# A minibinder for a putative GMP synthase

Our target is a putative GMP synthase from Actinomycetes.

Target sequence: MTSAPHTPELRSEHLVLSAYVASDEPDFVALFQDEAVGRWFGDGMQSAQEDRALFARLFSIVYAERRFPVWAVRHEGRYAGHAEIKPSPEAWLDGHEIVYGLSRSSWGLGLGTELARLLTDYGHRTLGLAEVHATVDSLNTPSVTVLKRLGYTQGREVREDDGRTTLQFTSRADGWPVPPA

Starting binder: MSREWGADYVRARARIRTERGEVRVLEGYYDRITRIAFILFPRRVYRVREELIGEVRFLNPDGEEIIILEIEVTE

Folding the sequences together gives this model.
Amino acid sequence: MTSAPHTPELRSEHLVLSAYVASDEPDFVALFQDEAVGRWFGDGMQSAQEDRALFARLFSIVYAERRFPVWAVRHEGRYAGHAEIKPSPEAWLDGHEIVYGLSRSSWGLGLGTELARLLTDYGHRTLGLAEVHATVDSLNTPSVTVLKRLGYTQGREVREDDGRTTLQFTSRADGWPVPPA
Amino acid sequence: MSREWGADYVRARARIRTERGEVRVLEGYYDRITRIAFILFPRRVYRVREELIGEVRFLNPDGEEIIILEIEVTE
């Protein structure tokens, strides 16, 4: 079997991104069970059992049907986070979005910006996308800062029925890459 | 950020009522799995669980409150 090249290995100065394997499940679950991380994804925290079910669906649906890349992120040889670029699951957003998260031990090292840049570059250059999107809770200030640093511009707001606001951010190929600050 | 691996939405239309009593029809989408509707307004999307249709008020961009009265799947 080869799943190459649907989820190709990607590298940046400090990060290696590769397809998940079954033995990564404990690291995947631990990442999303950390409230400091998991609170920002989907509708917030879910049970460890639900996260394991989600991990299983990665293999049975996403990889099996070759839908889009989903990466385990490694820093210095150790699991550091999660990354994907995919057609947006949001009906109102026609296009691809990036999703990423880093374990708490990997914060404060500039790796969030490095990871988001790597994904955005993959979208614009490898996938040939004119636009790359992200959806971010308005209160997730670190992620908002990362996206603005990379030249994303804010578009639509999504008003949630529980009072939250989700912001749509978009990177356009015409302005990519954004010069370093 | 999303935690979903995919979705299957159908097109829909929403009837809304403003505080002034105006009824408007807006385009939207409905997810038959999650039972969540998305109603499109310029530069804003209203996301509402089906069981809360008719009950939750949203603030539109001009400051007027609206109520989503119903949603109808169109395709």
């Amino acid at each position: 079997m080869t799943s190459a090249p649907h989820t190709p290995e990607l590298r940046s100065e400090h990060l290696v991104l590769s397809a998940y394997v079954a033995s990564d499940e404990p690291d995947f679950v631990a990442l999303f069970q950390d409230e400091a991380v998991g609170r920002w994804f989907g509708d917030g925290m879910q049970s460890a059992q639900e996260d394991r079910a989600l991990f299983a669906r990665l293999f049975s649906i996403v990889y099996a049907e070759r839908r889009f890349p989903v990466w385990a992120v490694r820093h210095e040889g150790r699991y550091a986070g999660h990354a994907e670029i995919k057609p947006s699951p949001e009906a109102w957003l026609d296009g691809h979005e990036i999703v990423y998260g880093l374990s708490r031990s990997s914060w404060g090292l500039g790796l969030g910006t490095e990871l988001a840049r790597l994904l955005t570059d993959y979208g614009h250059r490898t996938l040939g996308l004119a636009e790359v999107h992200a959806t971010v809770d308005s209160l997730n200030t670190p992620s908002v800062t990362v996206l603005k640093r990379l030249g994303y511009t804010q578009g639509r707001e999504v008003r949630e029925d529980d009072g939250r606001t989700t912001l749509q951010f978009t990177s356009r190929a015409d302005g990519w890459p954004v010069p370093p600050a | 950020m999303s935690r979903e691996w995919g979705a299957d939405y159908v097109r829909a239309r929403a009837r809304i009522r403003t505080e002034r009593g105006e009824v408007r029809v807006l385009e939207g989408y409905y997810d038959r799995i999650t039972r969540i509707a998305f109603i499109l307004f310029p530069r804003r999307v209203y996301r509402v669980r089906e069981e809360l249709i008719g009950e939750v008020r949203f603030l539109n961009p001009d400051g007027e409150e609206i109520i989503i009265l119903e949603i109808e799947v169109t395709e």

Every structure and every effect on binding here is computed, not measured.

## The binder's N-terminal loop

We begin with two mutations in the binder, Ser2 to Glu and Trp5 to Ile. Predicted binding is greatly reduced. In the parent, our best design so far, Ser2 hydrogen-bonds to target Lys86 and Glu97, while Trp5 nestles among target Leu54, Val62, Phe68, Val70 and Glu84. The variant cannot be placed reliably. Isoleucine may underfill that largely hydrophobic pocket, or glutamate may repel Glu97.

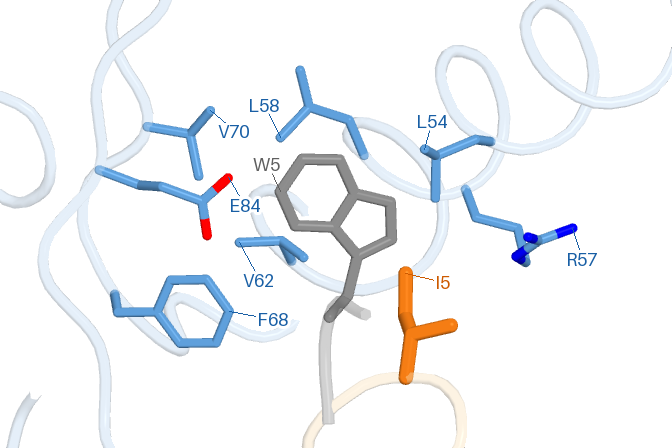
Trp5 to Ile on the parent's pose, near target Leu54, Val62 and Phe68, with the old side chain gray, the new orange and the target's residues blue. Throughout, dashed lines are the polar contacts of just the one model drawn; a bond that most other predictions lack is treated as absent in the text.

Next, Ser2 to Ala and Glu4 to Met. Predicted affinity decreases. Without the hydroxyl, position 2 loses its hydrogen bonds and just grazes target Gly42 and Asp43. Position 4 trades a backbone hydrogen bond with target Lys86 for packing against Leu54. Binder Arg3 gains a salt bridge to target Glu90, apparently too little compensation.

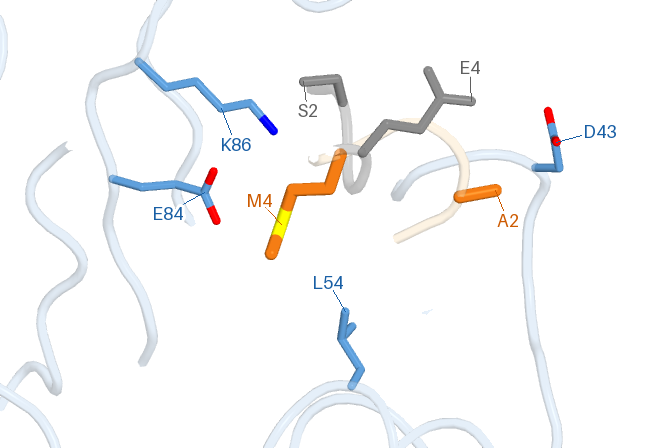
Ser2 to Ala and Glu4 to Met in the variant's pose, with target Asp43, Leu54, Glu84 and Lys86.

Now take Trp5 to Tyr, Tyr29 to Lys and Leu52 to Glu. By the model, this design is far less likely to bind, and its pose is uncertain. The parent rests Tyr29 on target Ala91 and Leu52 on target Asp161. Both become charged, one an acid facing an acid, while the pocket gets a smaller ring. Any of these could be responsible.

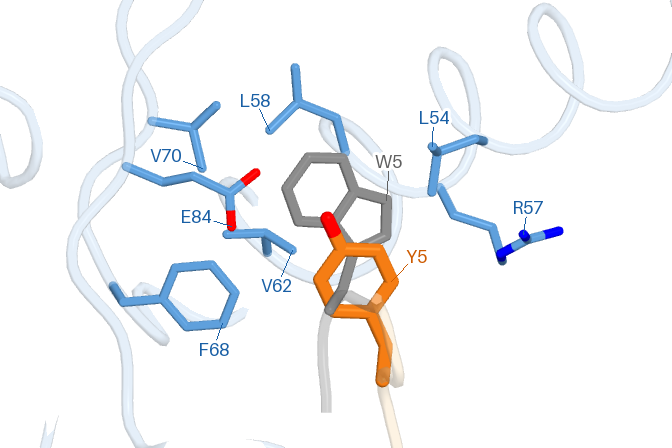
Trp5 to Tyr among target Leu54, Val62, Phe68 and Val70.

What about Arg3 to Lys with Tyr9 to Val? Predicted affinity decreases sharply. In the parent, Arg3 forms a salt bridge with target Asp51, hydrogen-bonds to the Gly38 backbone and lies against Phe41, Gln46 and Leu54. Binder Tyr9 hydrogen-bonds to the backbone of target Pro89 and touches Glu90 and Ala91. With no dependable structure for the variant, these contacts don't tell us why the cost is so high.

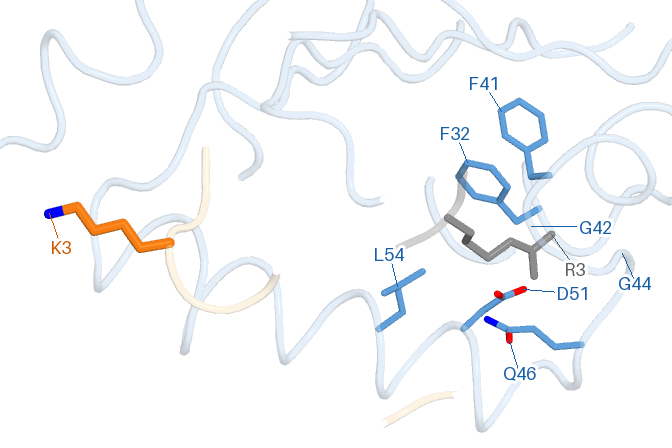
Arg3 to Lys on the parent's pose, near target Phe41, Gln46 and Asp51.

## The paired strands and their neighbours

This round combines Ala7 to Val, Arg44 to Asn and Tyr46 to Gln. Predicted binding is much reduced, and no trustworthy pose emerges. Ala7 only brushes target Pro89. The others sit on the binder's fourth strand, which pairs with the target's backbone from Glu157 to Asp161. Arg44 forms a salt bridge with target Glu157, and both it and Tyr46 lean on target Arg159. Small polar replacements may cover that arginine poorly.

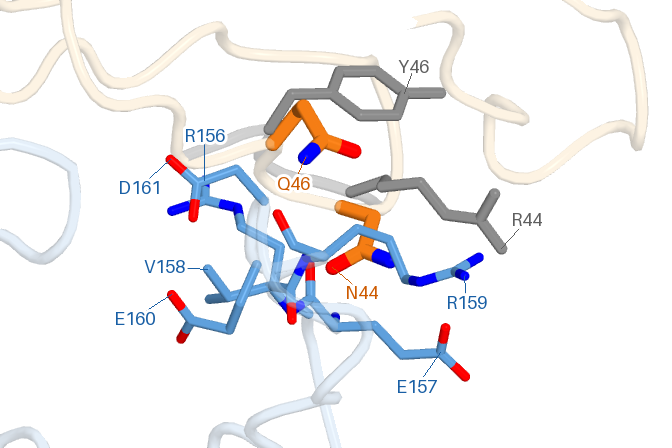
Arg44 to Asn and Tyr46 to Gln on the parent's pose, along target Arg156 through Asp161.

Here is a single mutation, Phe58 to Val. We see a large decrease in predicted affinity. From the fifth strand, the parent's phenylalanine lies across target Arg159 and Asp161. The variant has no convincing placement, but valine is presumably too short to supply that broad, nonpolar surface.

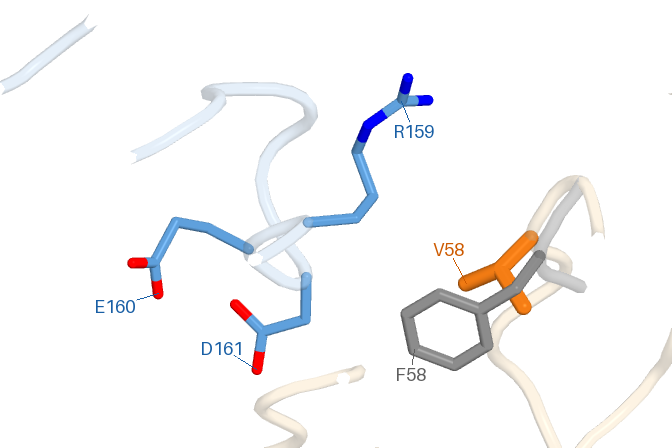
Phe58 to Val beside target Arg159, Glu160 and Asp161.

Then come Ala7 to Phe and Arg47 to Glu. The model finds this design much less likely to bind and cannot settle on a pose. The parent's Arg47 makes salt bridges with target Asp43 and Glu160, so reversing its charge probably brings repulsion, even with target Arg164 nearby. A bulky ring beside target Pro89 could also contribute.

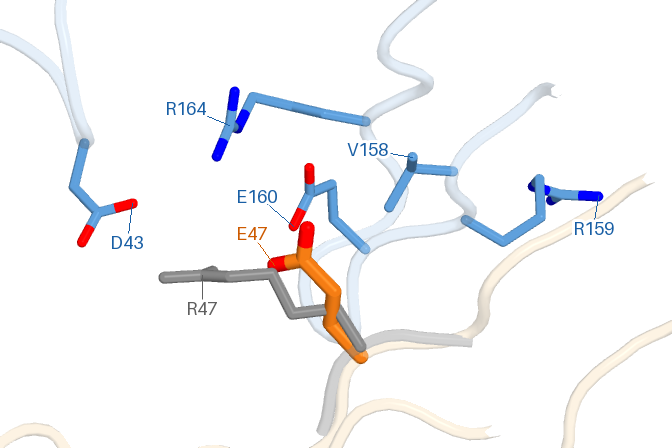
Arg47 to Glu on the parent's pose, near target Asp43, Glu160 and Arg164.

Now Gly6 to Glu and Val48 to Ile. Predicted binding is improved, and this becomes our parent. Gly6 had no lasting contact, whereas Glu6 lightly touches target Ile61 and Arg67. Ile48 sits against target Asp161 as valine did, while binder Arg49 stops packing there. A complementary charge or a larger hydrophobic side chain might help; we cannot separate them.

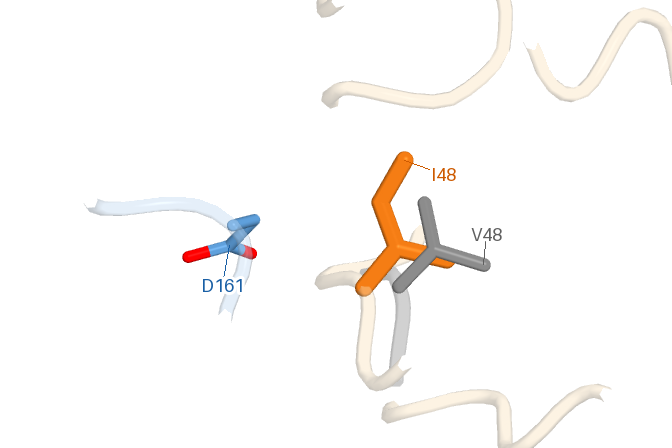
Val48 to Ile beside target Asp161.

On that parent, we try Glu6 to Trp and Val45 to Arg. Predicted affinity decreases steeply, leaving no reliable structure. Val45 pairs its backbone with target Glu157 and Arg159 and tucks its side chain against Trp92 and Val158. A long, charged arginine plausibly fits that nonpolar spot badly, and position 6 also gives up its charge near target Arg67.

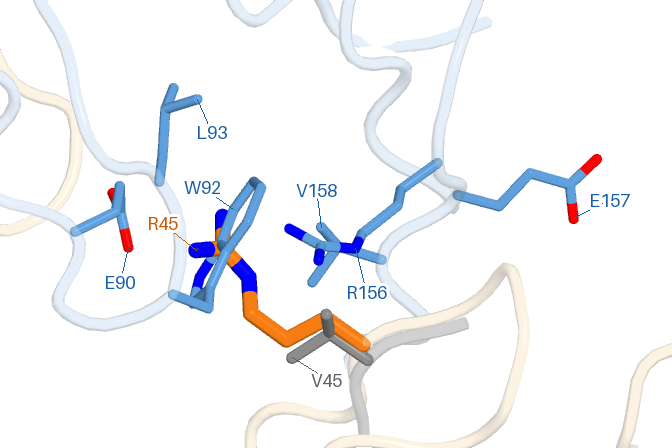
Val45 to Arg on the parent's pose, near target Trp92, Arg156 and Val158.

Consider Arg43 to Trp with Arg47 to Tyr. Predicted binding is strongly reduced, and the pose is unresolved. Arg43 holds target Glu157 through its backbone, which tryptophan could in principle preserve. Tyrosine, though, cannot replace Arg47's salt bridges to target Asp43 and Glu160. That again suggests the positive charge matters, without isolating it.

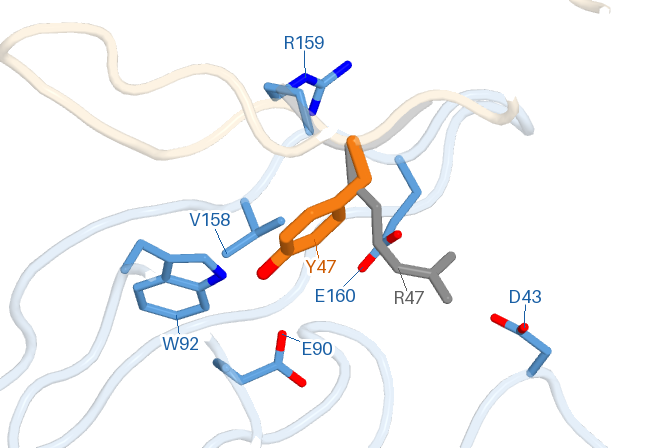
Arg47 to Tyr on the parent's pose, near target Asp43, Val158 and Glu160.

Next is Arg44 to Ile, alone. Predicted affinity increases, so we carry it forward. In this round's parent, Arg44 merely skims target Glu157 and Arg159; isoleucine packs against Arg159. The likely gain is a strand-friendly side chain that meets the arginine's hydrocarbon stem without bringing a like charge.

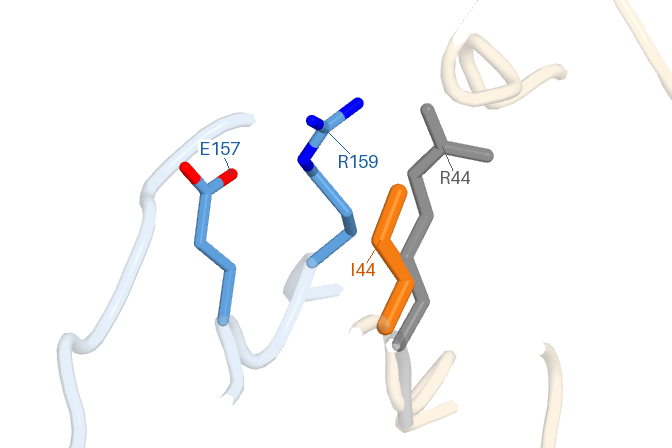
Arg44 to Ile beside target Glu157 and Arg159.

## The loops and flanking strands

We move to Ala7 to Thr, Pro42 to Gly and Arg43 to Asn. The result is more likely to bind, by the model, and all three stay. Thr7 now rests on target Pro89, and Gly42 grazes target Arg156. Asn43 keeps the backbone pairing with target Glu157, adding a hydrogen bond to the Gly155 backbone and packing against Arg156.

Elsewhere, binder Glu4 and Glu6 gain salt bridges to target Arg57 and Arg67 respectively, and binder Arg3 reaches target Phe32. Binder Met1 loses its contacts with target Trp40, Tyr100 and Thr135. No single mutation can claim the net gain.

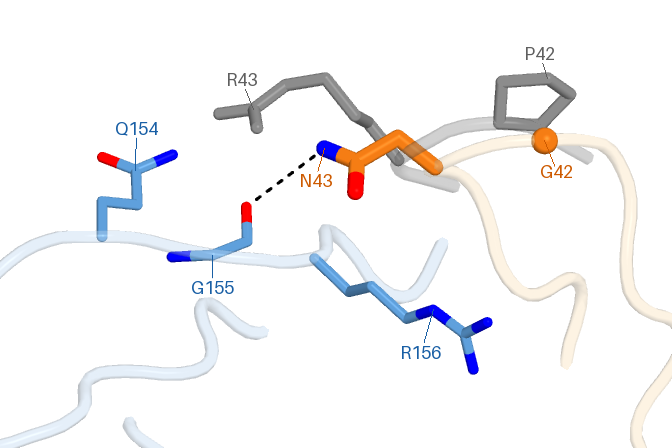
Arg43 to Asn and Pro42 to Gly near target Gln154, Gly155 and Arg156.

Now Tyr46 to Glu, Phe58 to Tyr and Leu59 to Phe. Predicted binding is reduced by a wide margin. Glu46 still lies on target Arg159, and Phe59 keeps a backbone hydrogen bond to it, but Tyr58 only skims Arg159 through Asp161. Binder Met1 recovers its contacts, while Arg3 leaves target Phe32, Glu6 loses its salt bridge and Ile48 leaves target Asp161. Looser packing at position 58 would fit the valine result, though the other mutations may share the blame.

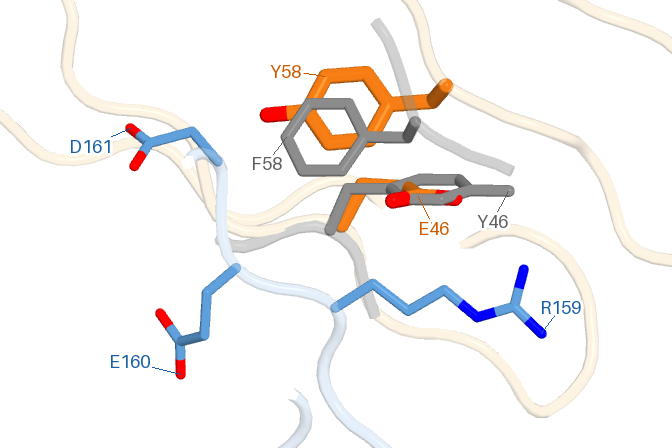
Phe58 to Tyr and Tyr46 to Glu beside target Arg159, Glu160 and Asp161.

What happens with Tyr9 to Pro and Ile71 to Val? Predicted affinity increases, giving us a new parent. Pro9 keeps contact with target Ala91 but gives up Glu90 and the hydrogen bond to Pro89. Neither residue at binder position 71 steadily touches the target. Met1 regains target Trp40, Tyr100 and Thr135, while binder Arg3 leaves target Phe32 and binder Glu4 loses its salt bridge. The local contacts don't explain the gain.

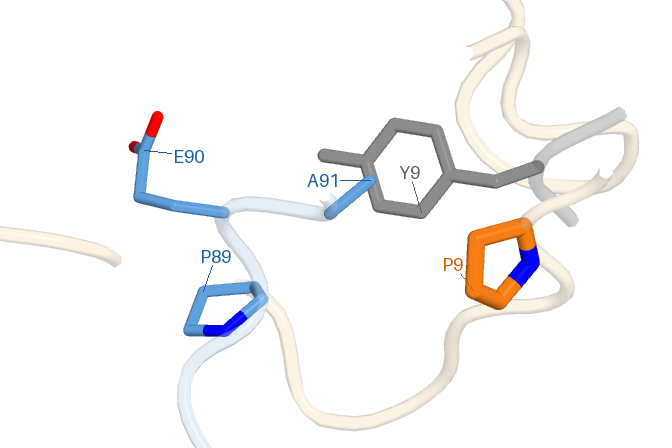
Tyr9 to Pro beside target Pro89, Glu90 and Ala91.

Take Arg3 to Tyr. Predicted binding is essentially unchanged, so the parent stays. Tyrosine replaces the salt bridge to target Asp51 with a hydrogen bond, and trades hydrogen bonds to the target's backbone for added packing against Phe28, Phe32 and Leu54. Binder Glu4, Ile44 and Val45 each shed some packing. Gains and losses seem to cancel.

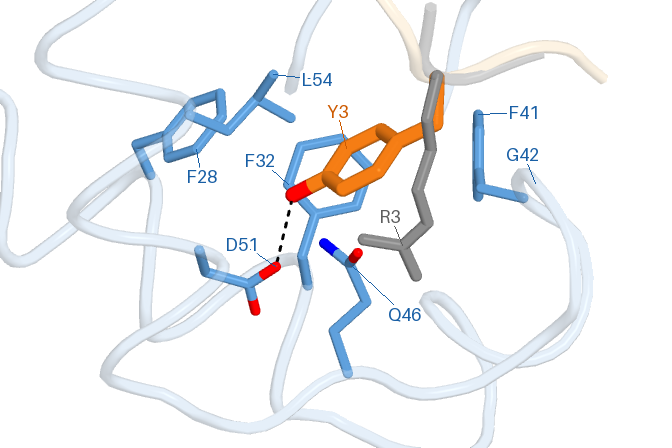
Arg3 to Tyr among target Phe28, Phe32, Phe41, Asp51 and Leu54.

## The whole interface

The best design carries Gly6 to Glu, Ala7 to Thr, Tyr9 to Pro, Pro42 to Gly, Arg43 to Asn, Arg44 to Ile, Val48 to Ile and Ile71 to Val. Its predicted binding is greatly improved over the start, with a confidently modelled interface.

Final binder: MSREWETDPVRARARIRTERGEVRVLEGYYDRITRIAFILFGNIVYRIREELIGEVRFLNPDGEEIIILEVEVTE

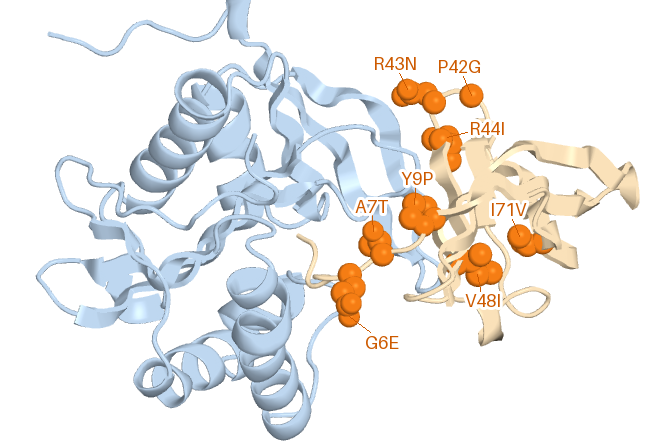
The final complex, target pale blue and binder pale orange, with side chains that differ from the start as orange spheres.

So what does this target want? The predictions favor two anchors. One is the binder's N-terminal loop: Met1 bonding through its backbone, a small hydroxyl at position 2 for target Lys86 and Glu97, tryptophan at 5 for the hydrophobic pocket, and an acid at 6 near target Arg67. Position 3 accepts arginine or tyrosine opposite target Asp51.

The other is the paired strand. Here the predictions favor nonpolar, beta-branched side chains at binder positions 44, 45 and 48, tyrosine at 46, and arginine at 47 for target Asp43 and Glu160, supported by binder Asn43 and Phe58. Single mutations make the clearest case for Ile44 and Phe58.

They argue against shrinking Phe58 and, less directly because those mutations came in groups, against replacing Ser2, shrinking Trp5, charging position 45, or removing the ring at 46 or the positive charge at 47.